Target, a DUF7574 domain-containing protein (possibly one domain of it): MAAFTKYDHSTGSYKAVPGTEDFIEVDVADTGGYSWSAFGVYFSPSARRYFWLSDSGCSCYSYGEYVASIEDFENGSREDALRAAKAEVTVPTKEDRWGDYFTQDQRDRILAAIRNFDEAAAAKEATK

Starting design, an 83-residue minibinder: MSEAKRYLTREFRREFAEAKERFLRKHRDDITEETIKAFFRGFAKRFLKRKEKKGFSSKDIREVLDELMDRYERDMLRYFLSR

Modelled complex:
């Protein structure tokens, strides 16, 4: 388990986001490159909830740098996370000039990761 | 133009100025047609997602992007690449 971190321009380093200390990464879909889109899904054993963040930018911004606290994440059940991933990790069937361009493999992988995430194993590991 | 689109246009100008400054500071030795175009695609994606999160309609945001992006991109390409 590891806190979500973001780049902090004031210090030039990555800083942990308050409230995310017990996050376990489920999966992250990231197109990469100078023009990037990313969608990350995390599980909190203490909250027994999924948290997710959709972000995009040029290489001049980093994923999640606007996030101040856990309150800036959307959150919910496994089914809520699946619904969000289906809506956000889109594979374009026609040109969308301003939209995201994930691959089918990225979409299939993150949906499977959420669907198959072992909450009990995560909770057990968190108590060690 | 609607009140929302007028506001979004002002936001576009403000945020573009900041993003351009960041791009030039970070990539001053890698300014090419490809990196400028990638910068514009990334800026537009970020603008769309962030303004949707604030409750603006996707239609209004996309119309503002459609109205402004080509001119801003052309001007930047011309300024830095002598086109």
């Amino acid at each position: 388990m590891a806190a979500f971190t973001k780049y902090d321009h004031s210090t030039g380093s990555y800083k942990a986001v308050p409230g995310t200390e017990d996050f376990i990464e489920v999966d992250v879909a990231d197109t990469g490159g100078y023009s990037w889109s990313a969608f990350g899904v995390y599980f909190s054993p203490s909250a027994r909830r999924y948290f997710w963040l959709s972000d995009s930018g040029c290489s001049c911004y980093s994923y999640g740098e606007y996030v101040a606290s856990i309150e800036d994440f959307e959150n919910g059940s496994r089914e809520d996370a699946l619904r969000a991933a289906k809506a956000e990790v889109t594979v374009p069937t026609k040109e969308d000039r301003w939209g995201d361009y994930f691959t089918q493999d990225q979409r299939d992988r993150i949906l499977a990761a959420i669907r198959n995430f072992d909450e009990a194993a995560a909770a057990k590991e968190a108590t060690k | 133009m609607s009140e929302a689109k007028r506001y979004l246009t002002r936001e576009f100008r403000r945020e573009f100025a900041e993003a351009k400054e960041r791009f030039l500071r970070k990539h001053r030795d890698d300014i090419t047609e490809e990196t400028i175009k990638a910068f514009f695609r990334g800026f537009a994606k970020r603008f769309l997602k962030r303004k949707e999160k604030k409750g603006f309609s996707s239609k209004d945001i996309r119309e503002v992007l459609d109205e402004l992006m080509d001119r801003y991109e052309r001007d930047m390409l011309r300024y830095f690449l002598s086109r």

The site centred on the target strands S35–S37 and L53–C58 and their surrounding loops. Binder helix 2 lay across the strands, helix 1 met target H9, Y34, S59–Y61 and E65, and helix 3 faced target D96, R97 and W98. Structures and binding outcomes were all computed, and none was measured.

## Variant 1

G42A, K45A and R62T together were predicted to impair binding severely. On helix 2, the G42 backbone had hydrogen-bonded to target S35, and K45 to target S35 and S37. On helix 3, R62 had formed a salt bridge with target D96. No reliable pose emerged, and the damage could not be assigned to one mutation.

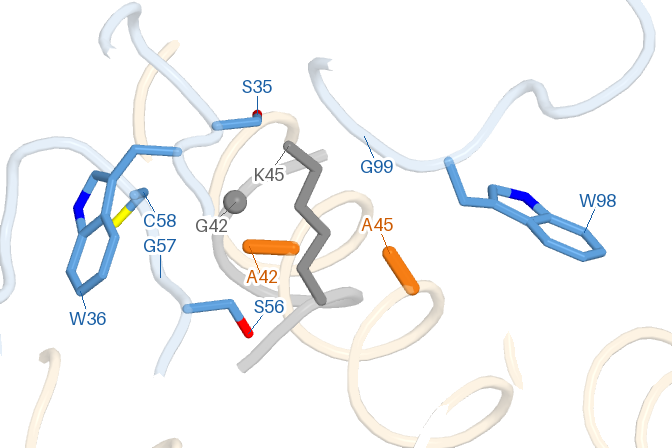
K45A and G42A near target S35, S56 and W98, with old side chains gray, new ones orange and target residues blue. These views use one predicted model apiece and draw its polar contacts as dashes; some don't hold up in repeat predictions, and the text doesn't count them.

## Variant 2

With E18R, the modelled interface deteriorated. E18 on helix 1 had only grazed target Y61, and the charge-reversed variant could not be placed with confidence. So faint a contact did not explain the result.

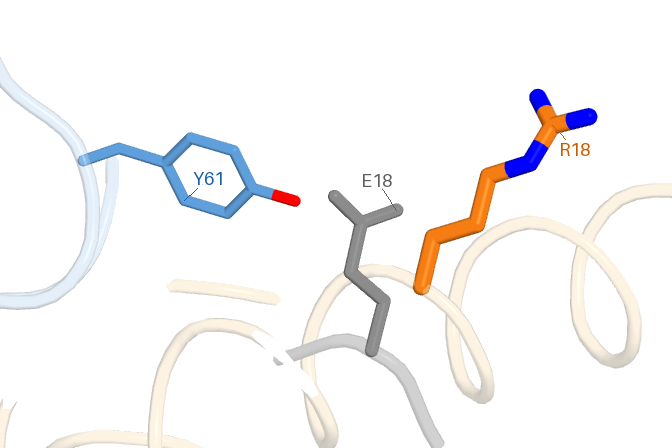
E18R beside target Y61.

## Variant 3

A38I was predicted to impair binding greatly. The methyl group of A38, on helix 2, had rested against target Y34. Isoleucine gave no dependable pose, suggesting too little room for a branched side chain.

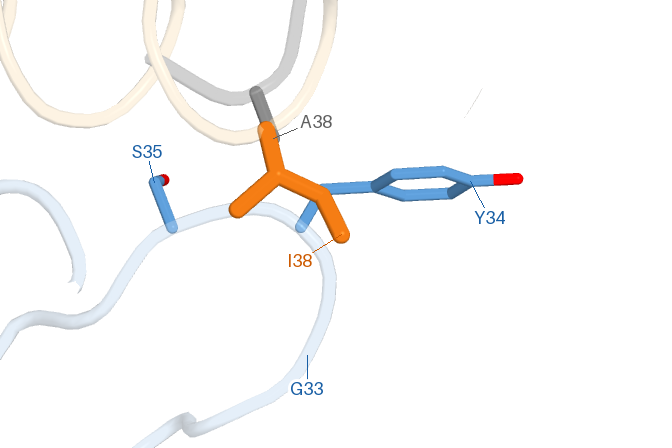
A38I with target G33, Y34 and S35.

## Variant 4

Under K26R, A38L and R46L, the modelled interface deteriorated sharply. K26 on helix 1 had hydrogen-bonded to the backbone of target S59, while R46 on helix 2 had paired with target D55 and lain against S56, G57 and Y61. The pose became uncertain. Crowding at binder position 38 was plausible again, but was not isolated.

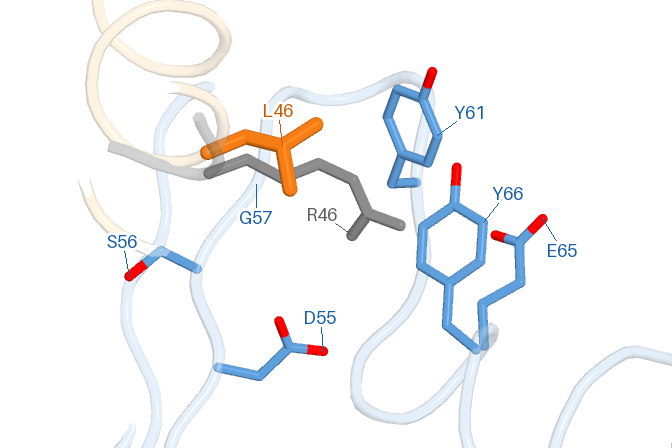
R46L near target D55, S56, G57 and Y61.

## Variant 5

R50L was predicted to improve binding, and it replaced the starting design as the incumbent. Like arginine, leucine at this helix 2 position leaned on target Y66, probably offering the ring a better nonpolar partner. Binder K53 now also packed against that tyrosine, and K45 gained a hydrogen bond to the backbone of target W36.

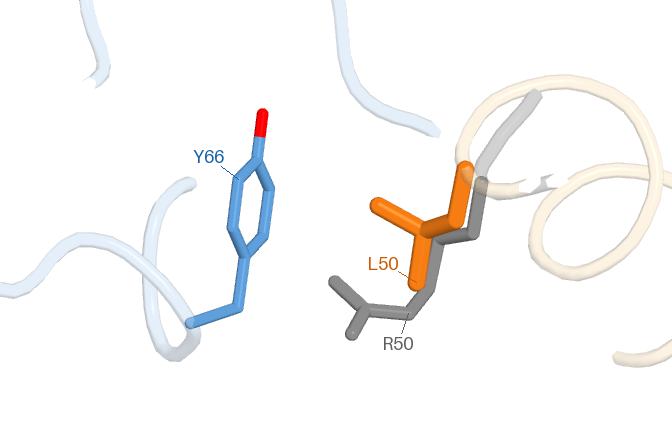
R50L beside target Y66.

## Variant 6

R41K left predicted binding essentially unchanged and was not kept. On helix 2, arginine had brushed target S35 and R97. Lysine, also long and positive, settled against S35 and hydrogen-bonded to the R97 backbone, without evident benefit.

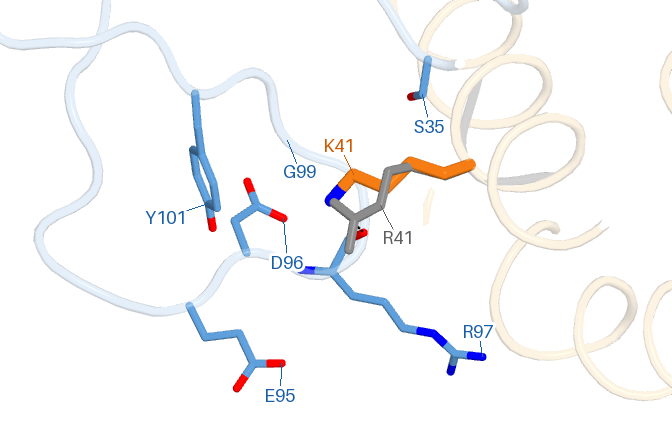
R41K near target S35 and R97.

## Variant 7

After R62Y, the modelled interface deteriorated. Tyrosine packed against target W98 but gave up the salt bridge to target D96, and binder D66 lost its hydrogen bond to W98. The aromatic contact apparently did not repay these polar losses.

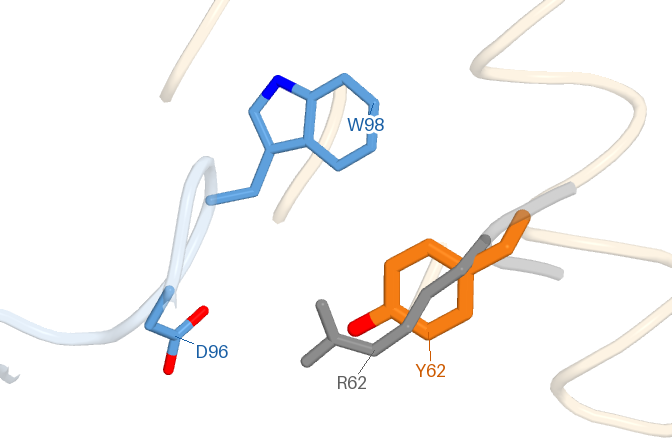
R62Y with target D96 and W98.

## Variant 8

K45Y was predicted to impair binding drastically. Lysine had hydrogen-bonded to target S35, S37 and the W36 backbone while lying against S56 and G99. No credible pose remained, perhaps because a rigid ring could not fit where the slender chain had.

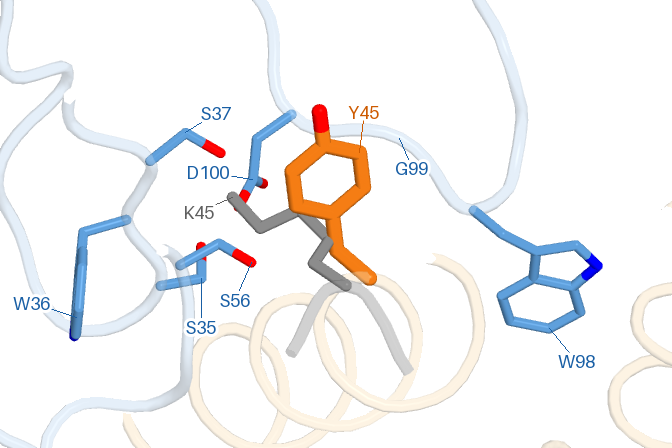
K45Y among target S35, W36, S37, S56 and G99.

## Variant 9

K49S caused a large deterioration of the modelled interface, leaving no trustworthy pose. From helix 2, K49 had stretched along target S54–S56, hydrogen-bonded to S54 and formed salt bridges with target E88 and D100. Serine presumably lacked both the reach and the charge.

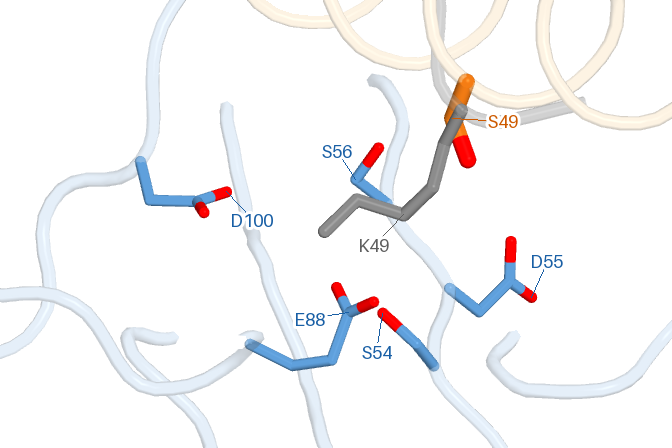
K49S with target S54–S56, E88 and D100.

## Variant 10

L50V was predicted to impair binding. Valine kept no stable contact with the target, and binder K53 also stopped packing against target Y66. Binder R41 and R46 gained hydrogen bonds to the target backbone, but valine seemed too short to cover the ring.

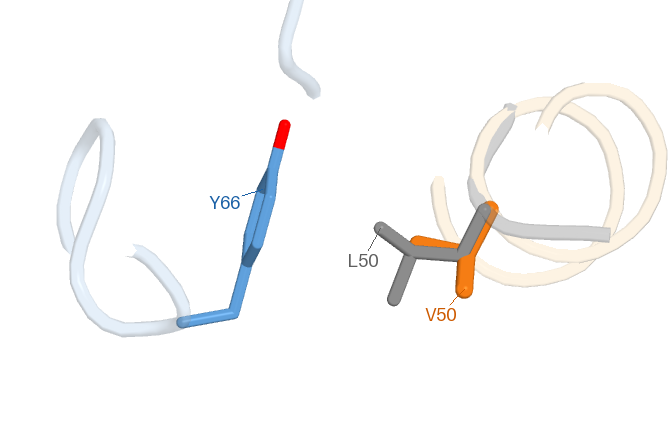
L50V beside target Y66.

## Variant 11

With E15I on helix 1, the modelled interface deteriorated. Both side chains only skimmed target Y61. Elsewhere, binder K49 lost its packing on target S54, and binder R46 gained a hydrogen bond to the backbone of target S56. The local contacts offered no clear cause.

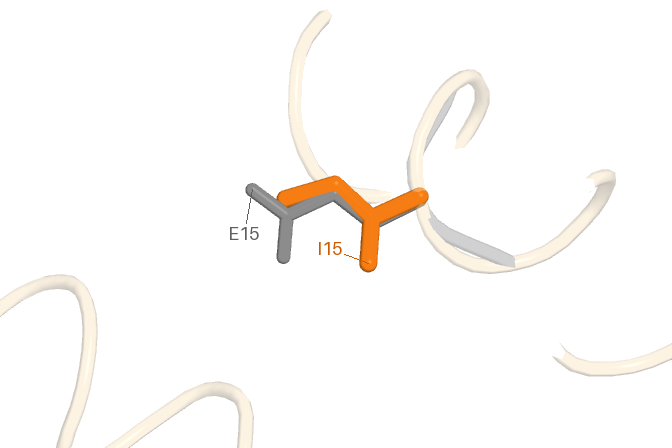
E15I, with no target residue close enough to draw.

## Variant 12

E15S, A38K and D70G were predicted to impair binding heavily, and the placement became unreliable. The variant altered the marginal position 15, put a long chain beside target Y34, and removed the salt bridge from helix 3 to target R97. These effects could not be separated.

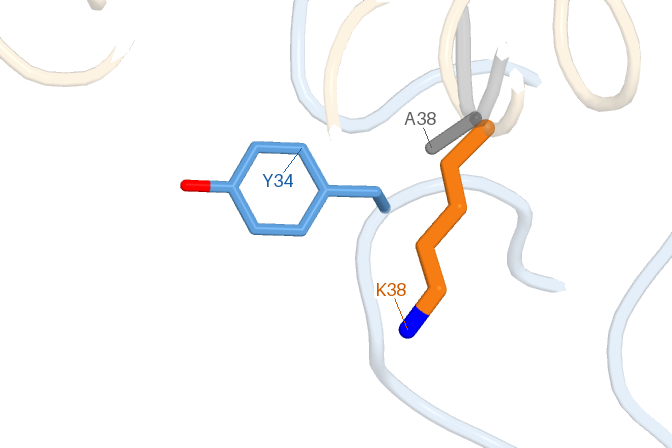
A38K beside target Y34.

## Variant 13

R46Q was predicted to impair binding. Glutamine kept arginine's contact with target Y61 and added one with G57. However, binder R22 and K53 lost hydrogen bonds to the target's C60 backbone and Y66, respectively, and binder K49 no longer packed on target S54. The cost may have come from these shifts nearby.

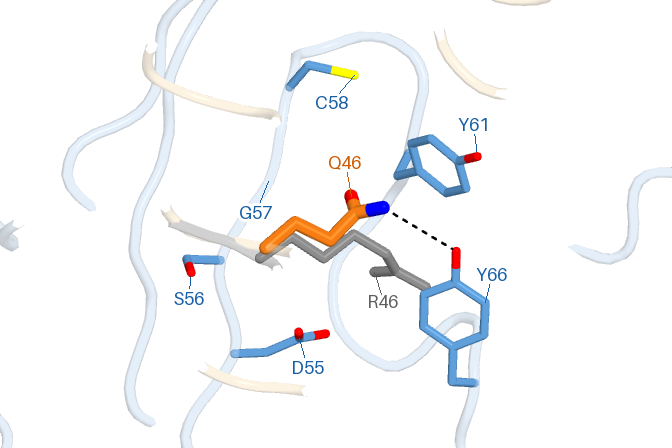
R46Q near target G57, Y61 and Y66.

## Variant 14

K49R made the modelled interface deteriorate steeply, with no convincing pose. Arginine retained the charge that had paired with target E88 and D100, so charge alone seemed insufficient. Its broad, flat tip may not have fitted along target S54–S56.

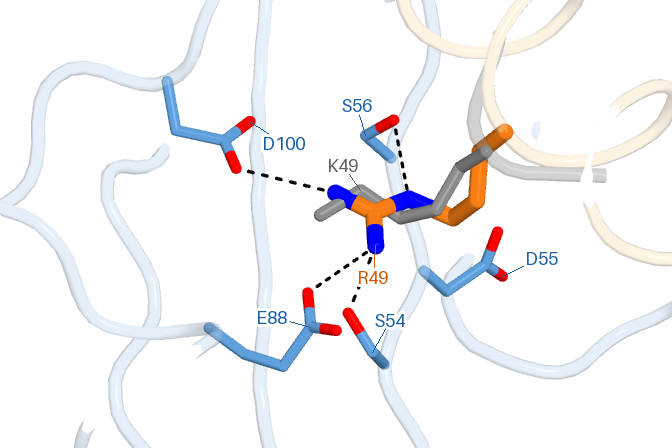
K49R with target S54–S56, E88 and D100.

## Variant 15

For L50N, the prediction was impaired binding. Leucine had covered target Y66, whereas asparagine yielded no secure pose. A short polar amide was probably a poor substitute against the ring.

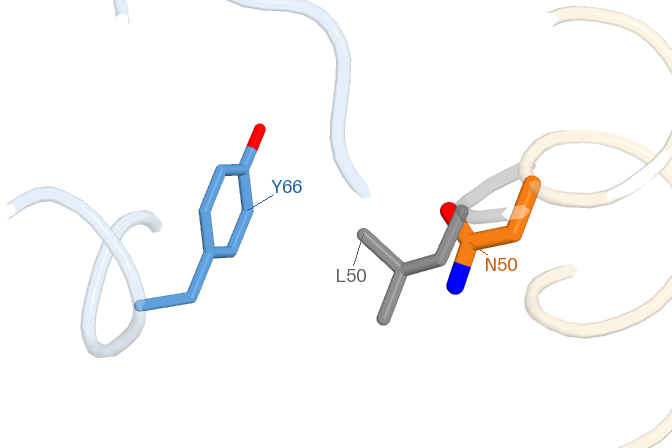
L50N beside target Y66.

## Variant 16

With A38G the modelled interface improved, and this variant became the incumbent. Where alanine had pressed on target Y34, glycine lightly touched Y34, S35 and C58. Binder E34 now packed on target Y34 and binder R41 hydrogen-bonded to the target's R97 backbone, though binder D30 lost its bond to Y34. Removing the methyl may have let helix 2 settle closer, consistent with the losses in every variant that enlarged this residue.

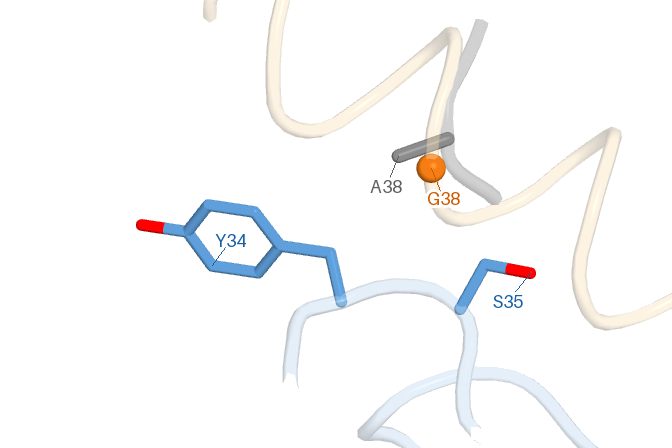
A38G with target Y34 and S35.

## Variant 17

K45M was predicted to improve binding and was carried forward. Methionine kept the packing on target S56 but gave up lysine's hydrogen bonds to target S35, W36 and S37. Binder G42 also lost its bond to S35, while binder R46 regained its salt bridge with target D55. A flexible, unbranched chain may fit here where tyrosine did not, and methionine would avoid the cost of burying a charge.

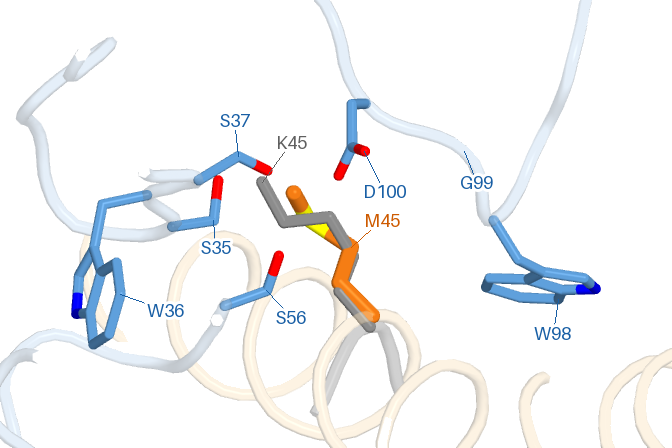
K45M among target S35, W36, S37 and S56.

## Variant 18

E67A made no appreciable difference to the modelled interface, so the incumbent stood. Neither side chain at this helix 3 position held a lasting target contact, although binder M45 picked up contacts with target S37 and Y101.

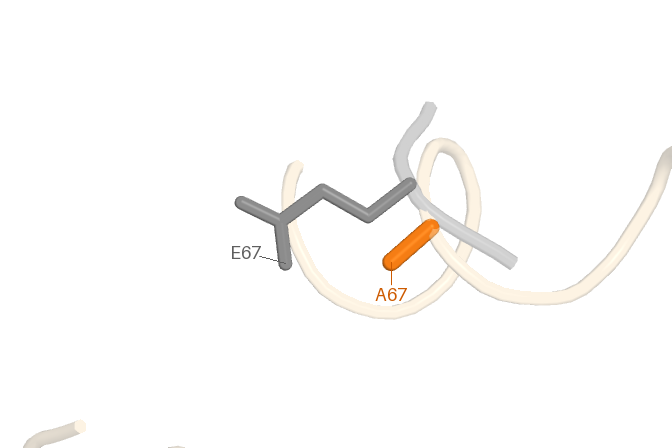
E67A, with no target residue close enough to draw.

## Variant 19

With T35I, R46G and M69V together, the modelled interface improved, giving a new incumbent. I35 on helix 2 and V69 on helix 3 kept their predecessors' packing on target Y34 and W98, respectively. G46 only grazed target S56 and G57, surrendering the D55 salt bridge and Y61 contact, and binder R22 lost its bond to the target's C60 backbone. Meanwhile, binder M45 reached target W98 and Y101, and binder K49 hydrogen-bonded to the target's D55 backbone. Closer seating of helix 2 was one possible reason, but no single mutation could be credited.

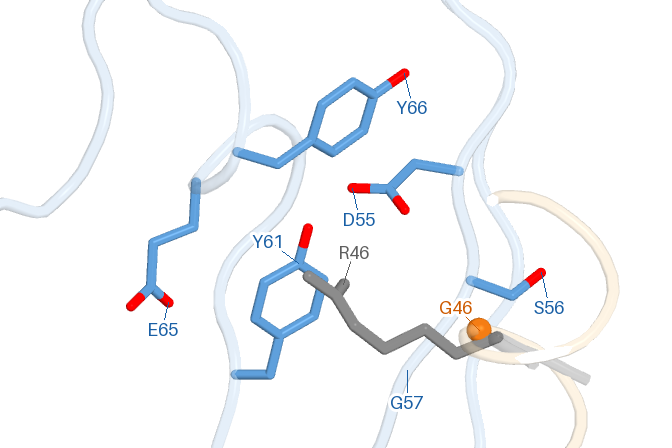
R46G near target D55, S56, G57 and Y61.

## The final design

Variant 19 was the overall best, carrying T35I, A38G, K45M, R46G, R50L and M69V. Its modelled interface was confident, and its predicted binding far exceeded that of the start.

Final sequence: MSEAKRYLTREFRREFAEAKERFLRKHRDDITEEIIKGFFRGFAMGFLKLKEKKGFSSKDIREVLDELVDRYERDMLRYFLSR

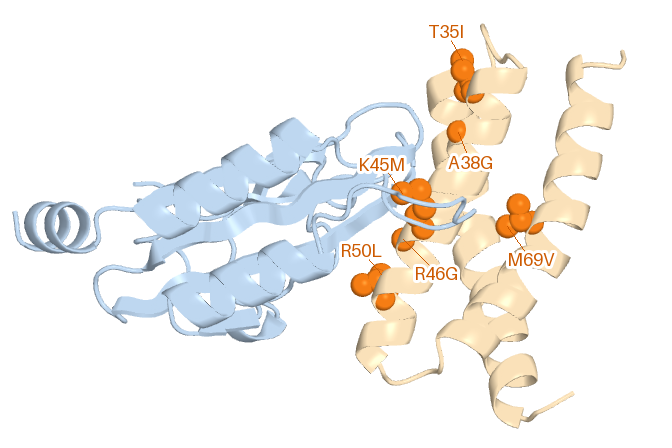
The final complex, with the target pale blue, the binder pale orange and the side chains that differ from the start as orange spheres.

## What the target wanted

The predictions favored a helix 2 that could lie close to the target strands, with glycine at binder position 38 and flexible methionine at 45. Lysine at 49 appeared essential for reaching past target S54–S56 to D100, since neither serine nor arginine could replace it. Leucine at 50 was the best partner tried for target Y66. Glycine at 46, isoleucine at 35 and valine at 69 were supported only as a set.

On helix 3, the predictions favored arginine at 62 opposite target D96. In the final model, binder D66 and D70 paired with target R97, while binder A44, M45, L65 and V69 surrounded target W98. At the other edge, binder F23 and F39 covered target C60, binder K26 and H27 hydrogen-bonded to target S59, and binder R22 engaged target H9 and E65. Most of these supporting residues were never varied alone.

The predictions argued against bulk at binder position 38, tyrosine at 45 or 62, glutamine at 46, any tested replacement of K49, and short side chains at 50. They also disfavored E15I and E18R, though both positions lay at the fringe of the interface.